# Side-chain swaps in a nanobody against a copper-binding protein

The target is a copper-binding protein from Alphaproteobacteria.

Target sequence: MTSLTRRLFLSLAASLVPASAVAHHGWGGYDTSKSFTVTGKILKSTFENPHCQIEMEIGGKHWHFVLAPPLRMQARGATRELISPGKTCTVFGYPHSSKPDEARIEYIVLDGKRIELR

Starting nanobody, numbered sequentially rather than by an antibody scheme: QVQLQESGGGLVQAGGSLRLSCAASGSTSSINIMGWYRQAPGKEREFVAGINVIGATKYADSVKGRFTISRDNDTVYLQMNSLKPEDTAVYYCAAKDDPIGPDVDEVDYWGQGTQVTVSS

Co-folded model of the target and the binder:
């Protein structure tokens, strides 16, 4: 069996596994080539539909980080208390392509635990 | 391929200031972290400062409060104030394109270096 046949098979298997292709429908405004990780203090948080949000001051700018919907947050252990103002967290995400102070978060680290938001 | 070109090094008296610049060119669209390292004679290269695409910064303890890193697209700057003889080193621009890497420890691209000499 050639490596091309194996790559085609792996491509079909990847299509069956990741929901990431579906998740990209909500991520089209974000520049996925420009990722970041940052640790900081949460200044404000909103735990409500359509997406939870947190705010941080980064590099002299007030950033808005779009998280997951409340049900997904709760189901994965990212509770309202863990993202309350004054808490410290680490986030990984992508900046908005056109809004200078908005980014969307792929995972968040709360109390040392990585929680996938996508 | 990414090329990094530093400028702004030189000789300065202790207590003085210098501003280093580093311009990235080539395939820069995926550069996520830029920063500065330095190497004094007979010592290992050490981290000085780093900045990511949203402006988050990290500094070595030895330079906090004296050095400021900033970024304008693919150009990074290091403002060095209150310079000490101990800051004498070759300063290297560094860039990292790994979107998931933990910090600035894993450098993908290096500049050629610019000499900073602080006289007493």
């Amino acid at each position: 069996m050639t490596s091309l046949t194996r790559r085609l098979f792996l491509s079909l298997a990847a299509s069956l596994v990741p929901a990431s292709a579906v998740a990209h429908h909500g991520w089209g405004g974000y520049d996925t080539s420009k990722s970041f990780t940052v640790t900081g203090k949460i200044l404000k948080s909103t735990f409500e539909n359509p997406h939870c949000q947190i705010e941080m001051e980064i590099g002299g700018k007030h950033w808005h980080f779009v998280l997951a919907p409340p049900l997904r947050m709760q189901a994965r252990g990212a509770t309202r208390e863990l993202i309350s103002p004054g808490k410290t967290c680490t986030v990984f995400g992508y900046p908005h392509s056109s809004k200078p102070d908005e980014a969307r978060i792929e995972y968040i680290v709360l109390d040392g635990k990585r929680i996938e938001l996508r | 391929q990414v090329q990094l070109q530093e400028s702004g090094g030189g000789l300065v008296q202790a207590g003085g200031s210098l501003r280093l610049s580093c311009a990235a060119s080539g395939s820069t669209s995926s550069i996520n972290i830029m920063g500065w390292y330095r190497q004094a004679p007979g010592k290992e290269r050490e981290f000085v400062a780093g900045i990511n695409v949203i402006g988050a910064t990290k500094y070595a303890d030895s330079v906090k409060g004296r050095f400021t890193i900033s970024r304008d697209n693919d150009t990074v700057y290091l403002q060095m104030n209150s310079l000490k003889p101990e800051d004498t080193a070759v300063y290297y621009c560094a860039a990292k394109d790994d979107p998931i890497g933990p910090d600035v420890d894993e450098v993908d691209y290096w500049g050629q270096g610019t000499q900073v000499t602080v006289s007493s």

All structures and binding outcomes here come from computation, not measurement.

## Variant 1

Q: What happens when the binder's CDR2 takes the swaps Val53 to Leu and Gly55 to Phe?

A: The pair is predicted to be severely damaging, so the starting design remains the running best. Val53 rests against target Lys34, and Gly55 grazes target Ile58 and Gly59. The variant has no reliable pose. Added bulk may crowd the loop, though neither swap can be singled out.

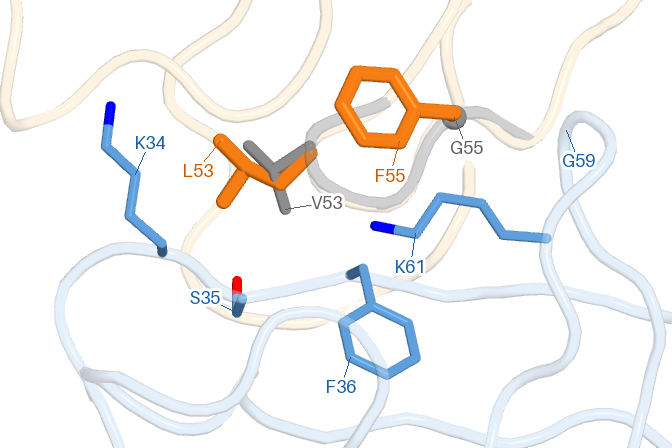
Val53 to Leu and Gly55 to Phe on the earlier pose, near target Lys34 and Gly59, with old side chains gray, new ones orange and target residues blue. Dashes in these pictures mark polar contacts in a single prediction; the description keeps to bonds found in a majority of the models.

## Variant 2

Q: How does the binder fare with Asn32 to Ser in CDR1 and Val53 to Thr?

A: These swaps are expected to reduce affinity sharply and are dropped. Asn32 hydrogen-bonds to the backbone of target Ser35, which a shorter serine might not reach. Threonine keeps valine's shape but puts a hydroxyl into a packing contact. Both explanations are inferences, since the variant cannot be placed with confidence.

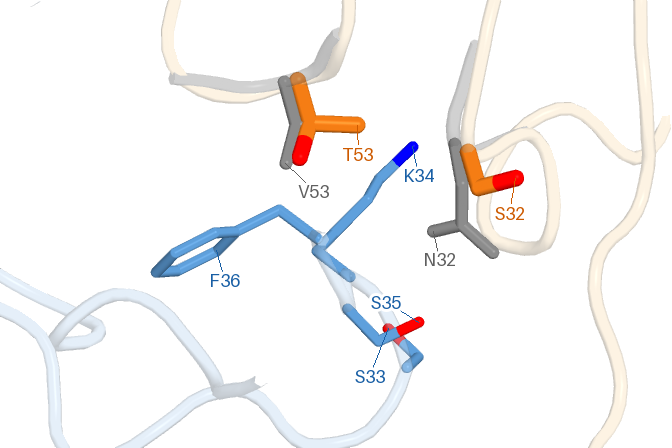
Asn32 to Ser and Val53 to Thr on the earlier pose, beside target Lys34 and Ser35.

## Variant 3

Q: What follows from Lys58 to Tyr in CDR2 and Asp97 to Lys in CDR3?

A: The combination is predicted to be advantageous and becomes the running best. Binder Lys58 has no lasting contact, whereas Tyr58 hydrogen-bonds to the backbone of target Thr37, in a strand. Position 97 has no steady partner either way. The pose shifts: binder Asn32 gains another hydrogen bond to target Ser35, and both Asn32 and binder Pro99 settle against that serine. This closer fit may explain the gain, but the swaps are not tested separately.

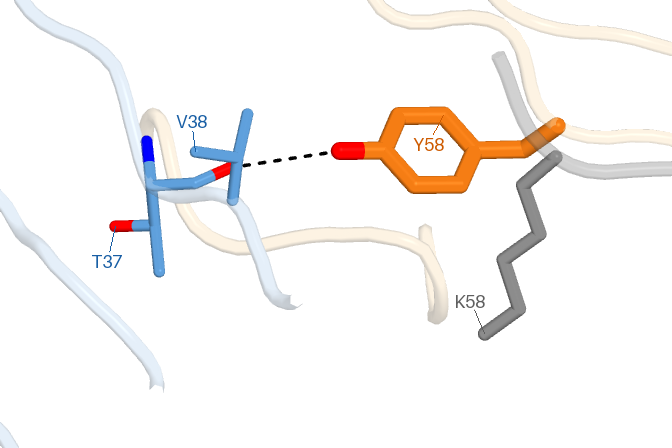
Lys58 to Tyr beside target Thr37 and Val38.

## Variant 4

Q: What is the effect of Ser29 to Leu in CDR1 together with Val53 to His?

A: Affinity is expected to fall steeply, and the running best stands. Ser29 only brushes target Ser33 and Lys34, while Val53 now lies against target Lys34 and Phe36. A larger, polar histidine may fit poorly there, though without a dependable pose the leucine cannot be cleared.

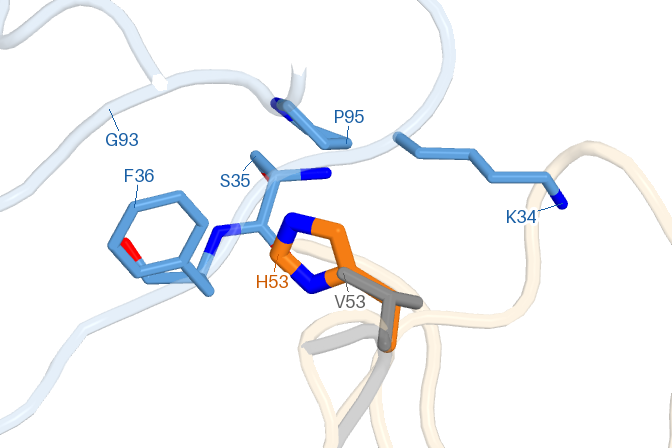
Val53 to His on the earlier pose, near target Lys34, Phe36 and Pro95.

## Variant 5

Q: How do Asn32 to His and, in CDR2, Ile54 to Val compare with the running best?

A: They are predicted to be highly damaging and are discarded. Ile54 sits in a hydrophobic patch formed by target Phe36, Val38, Ile58, Trp63 and Phe65. Valine, one carbon smaller, may underfill it, and histidine may not reproduce Asn32's hydrogen bonds to target Ser35. No convincing pose emerges to distinguish these possibilities.

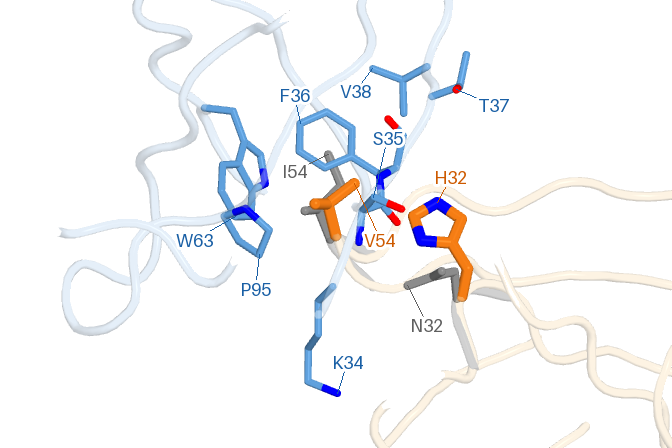
Asn32 to His and Ile54 to Val on the earlier pose, with target Ser35, Phe36 and Trp63.

## Variant 6

Q: What does Asp103 to Arg in CDR3 do on its own?

A: This swap is expected to enhance affinity and joins the running best. Neither side chain touches the target consistently, so contacts do not explain the gain. Reversing the charge might alter longer-range electrostatics or the loop's preferred shape.

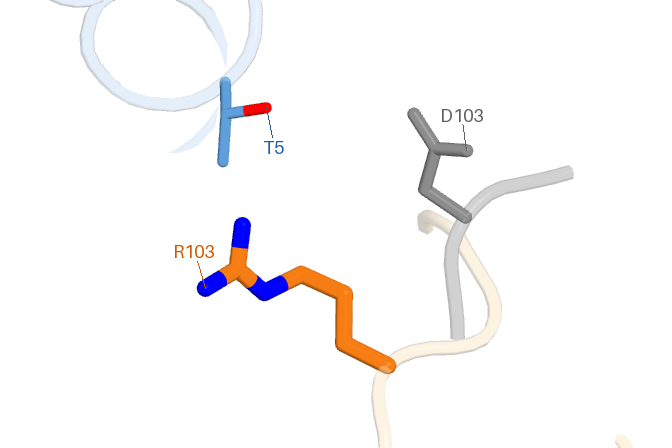
Asp103 to Arg with target Thr5, the old binder laid onto the new pose.

## Variant 7

Q: What comes of pairing Asn32 to Ser with Asn52 to Trp in CDR2?

A: The pairing is predicted to be very damaging and is not kept. Asn52 lightly touches target Phe36, Thr37 and Val38, where a bulky indole may lack room. Serine may also give up Asn32's hold on target Ser35. The variant finds no trustworthy pose, leaving the cause uncertain.

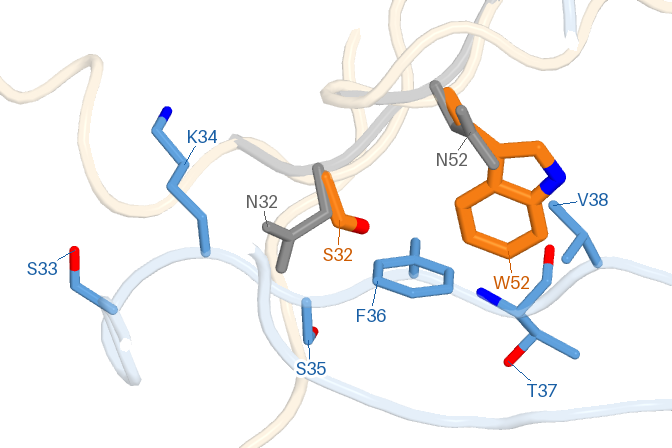
Asn32 to Ser and Asn52 to Trp on the earlier pose, along target Ser33 through Val38.

## Variant 8

Q: How does the binder respond to Ala56 to Gly in CDR2?

A: This single swap is expected to reduce affinity greatly, so alanine stays. Ala56 just reaches target Val38 and Ile58, while glycine grazes only the latter. The pose shifts, binder Asn32 loses its packing and a hydrogen bond with target Ser35, and binder Pro99 leaves target Phe36. Alanine's methyl group may act as a spacer or restrain the loop, supporting contacts well beyond its own.

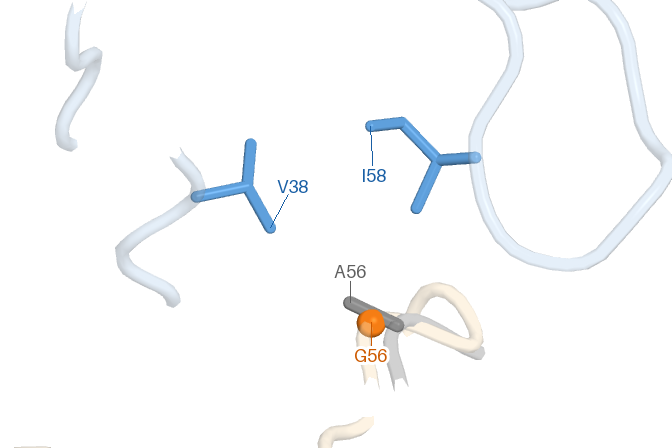
Ala56 to Gly beside target Val38 and Ile58.

## Variant 9

Q: What results from Thr28 to Leu in CDR1 combined with Ile54 to Val?

A: A large loss of affinity is predicted, and neither swap is retained. Thr28 bonds to target Lys34 through its own backbone, which leucine could in principle also do. Suspicion therefore falls again on shortening Ile54 in the hydrophobic patch. However, the variant has no reliable pose, and the valine is not tested alone.

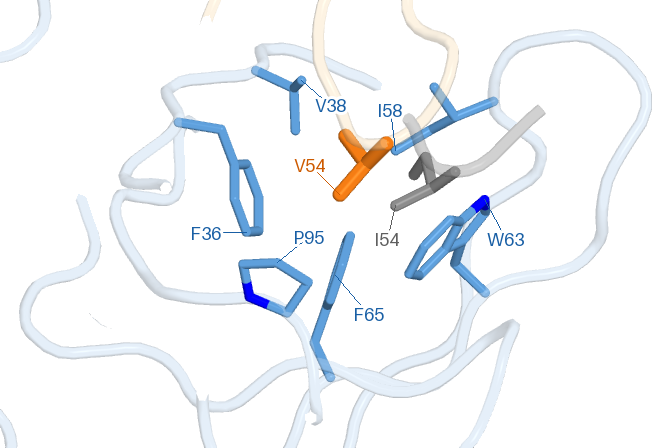
Ile54 to Val among target Phe36, Val38, Ile58, Trp63 and Phe65.

## Variant 10

Q: Where do Val53 to Tyr and, in CDR3, Pro99 to Ile lead?

A: Together they are predicted to be severely damaging, leaving the running best unchanged. Val53 nestles against target Lys34 and Phe36, and Pro99 against target Ser35, Phe36 and Phe92. The variant cannot be positioned with confidence. Tyrosine may be too large for valine's site, or isoleucine may disturb CDR3.

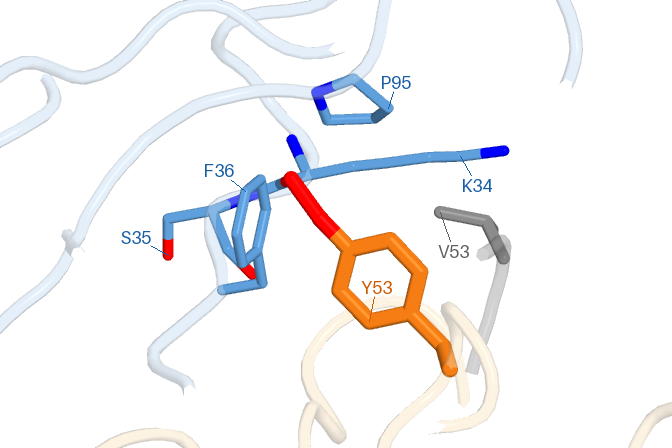
Val53 to Tyr near target Lys34, Phe36 and Pro95.

## Variant 11

Q: What happens with Pro102 to Tyr and Asp105 to Glu, both in CDR3?

A: The pair is expected to enhance affinity, and both swaps carry forward. Neither position holds a steady contact before or after. Elsewhere, binder Ile100 gains packing against target Thr37, while binder Thr28 and Ile31 lose their backbone hydrogen bonds to target Lys34. The benefit seems indirect, perhaps through a change in CDR3's shape.

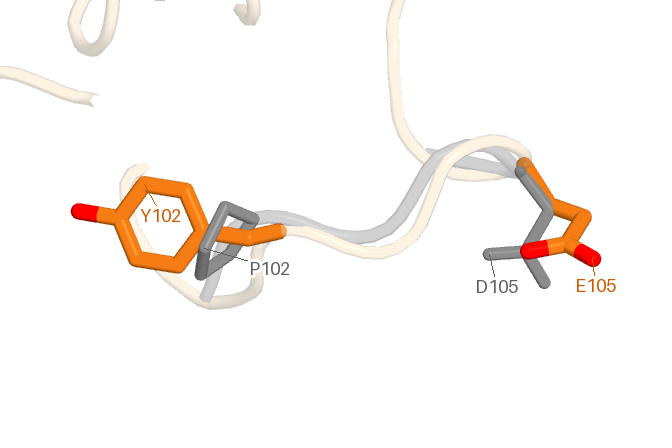
Pro102 to Tyr and Asp105 to Glu, with no target residue close enough to draw.

## Variant 12

Q: How does the design fare with Tyr58 to Lys and Lys97 to Phe?

A: These swaps are predicted to be tolerated, with little overall change, and the running best stays. Binder position 58 loses its hydrogen bond to the backbone of target Thr37, and binder Ile54 loses contact with target Val38. Position 97 still has no steady partner. Either Tyr58's bond is dispensable here or Phe97 compensates in a way the contacts do not show.

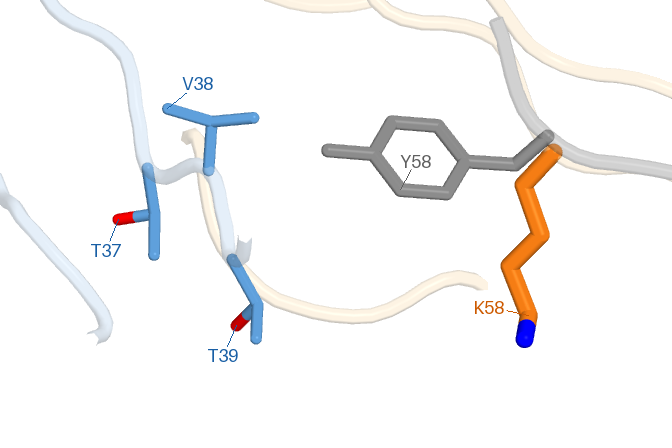
Tyr58 to Lys beside target Thr37, Val38 and Thr39.

## Variant 13

Q: What follows from Ile33 to Val in CDR1 and Pro99 to Thr?

A: This variant is predicted to be advantageous and takes over as the running best. Thr99 keeps proline's packing against target Ser35 and Phe36, gives up target Phe92, and adds packing and a hydrogen bond with target Thr37. Binder Asn52 loses a bond to that residue's backbone. Threonine's ability to both pack and hydrogen-bond plausibly suits this partly polar strand. Binder position 33 has no lasting contact either way, but could contribute indirectly.

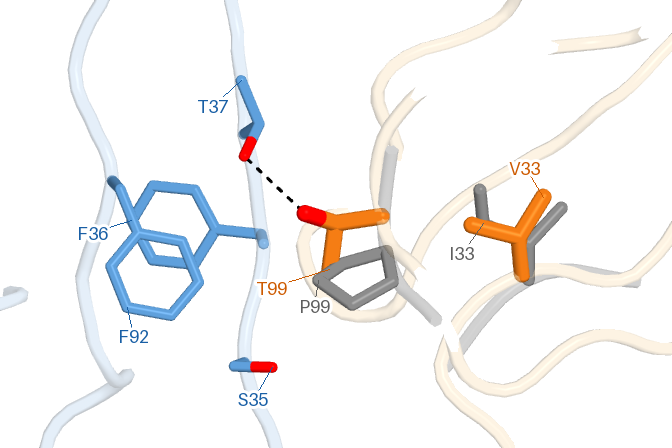
Ile33 to Val and Pro99 to Thr, with target Ser35, Phe36, Thr37 and Phe92.

## Variant 14

Q: What is the effect of Tyr58 to Lys with Tyr102 to Pro?

A: Restoring these two starting residues is expected to reduce affinity sharply, so both tyrosines remain. Tyr58's bond to the backbone of target Thr37 disappears. Position 102 still makes no steady contact, yet binder Thr99 loses its bond to target Thr37 and its packing against Ser35 and Phe36. Binder Asn32 gains contact with target Lys34. Since Lys58 is tolerated in variant 12, proline may be bending CDR3 unfavorably for Thr99, though the two variants also differ elsewhere.

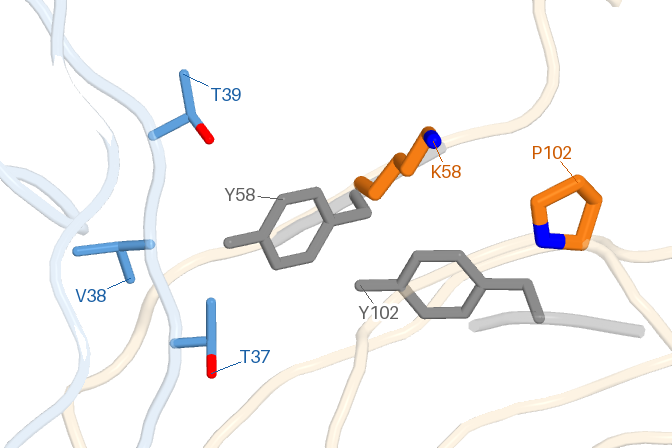
Tyr58 to Lys and Tyr102 to Pro, with target Thr37, Val38 and Thr39.

## Variant 15

Q: What comes of Ser29 to Met together with Thr99 to Ser?

A: The combination is predicted to be strongly damaging and is set aside. Met29 keeps Ser29's backbone hydrogen bond to target Lys34, against which binder Asn32 now also rests. Ser99 still bonds to target Thr37 and touches Phe36, but no longer packs against Ser35 or Thr37. This suggests that threonine's methyl group matters, although methionine may carry its own cost.

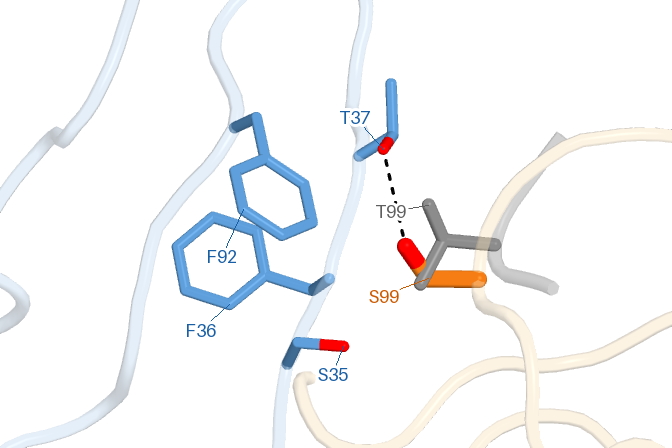
Thr99 to Ser beside target Ser35, Phe36 and Thr37.

## Variant 16

Q: How does the binder respond to Gly55 to Ala and Thr99 to His?

A: The swaps are expected to reduce affinity greatly, and neither is adopted. Ala55, like glycine, skims target Ile58 and Gly59. His99 hydrogen-bonds to target Ser35 and Thr37 and packs against both, as well as Phe36 and Phe92. However, binder Asn32 loses its packing and a hydrogen bond with target Ser35, and binder Ile100 leaves target Thr37. The larger ring may gain contacts at its neighbors' expense, or alanine may strain CDR2.

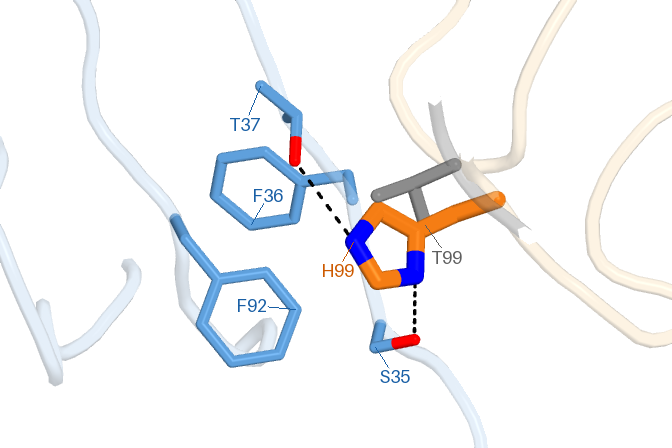
Thr99 to His among target Ser35, Phe36, Thr37 and Phe92.

## The overall best design

Variant 13 is the overall best, with a confidently modelled interface and much better predicted binding than the start. It carries Ile33 to Val, Lys58 to Tyr, Asp97 to Lys, Pro99 to Thr, Pro102 to Tyr, Asp103 to Arg and Asp105 to Glu.

Final sequence: QVQLQESGGGLVQAGGSLRLSCAASGSTSSINVMGWYRQAPGKEREFVAGINVIGATYYADSVKGRFTISRDNDTVYLQMNSLKPEDTAVYYCAAKKDTIGYRVEEVDYWGQGTQVTVSS

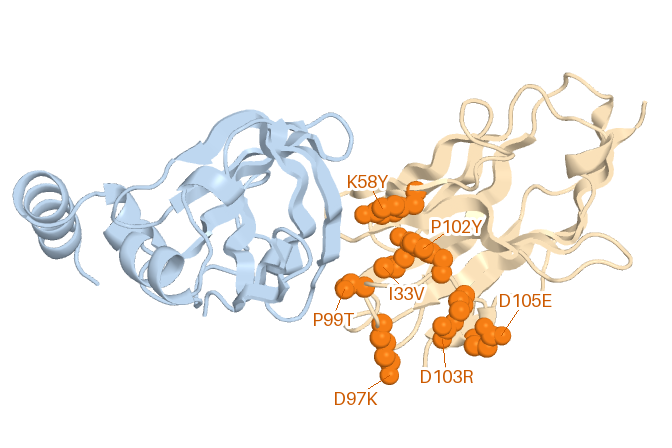
The final complex, with the target pale blue, the binder pale orange and side chains that differ from the start as orange spheres.

## What this target wants from a binder

The predictions favor hydrogen bonds along target Lys34 through Thr37, combined with snug packing in the neighboring hydrophobic patch. In CDR2, that means isoleucine at 54 to fill the patch, a compact valine at 53 against target Lys34, and alanine rather than glycine at 56.

Along the polar stretch, they favor binder Asn32 for bonding to target Ser35, and Thr99, a small side chain that both packs and bonds at target Thr37. Binder Ile100 and Tyr58 also engage Thr37, though the tyrosine is replaceable in one setting, and binder Ser29 holds target Lys34 through its backbone. Away from direct contact, they favor Arg103 and the Tyr102 and Glu105 pair in CDR3.

The predictions argue against replacing binder Asn32, Val53 or Ile54, and against serine or histidine at 99, although all that evidence comes from paired swaps. They favor keeping the shared hold on target Ser35 and Thr37 over adding contacts at any one position.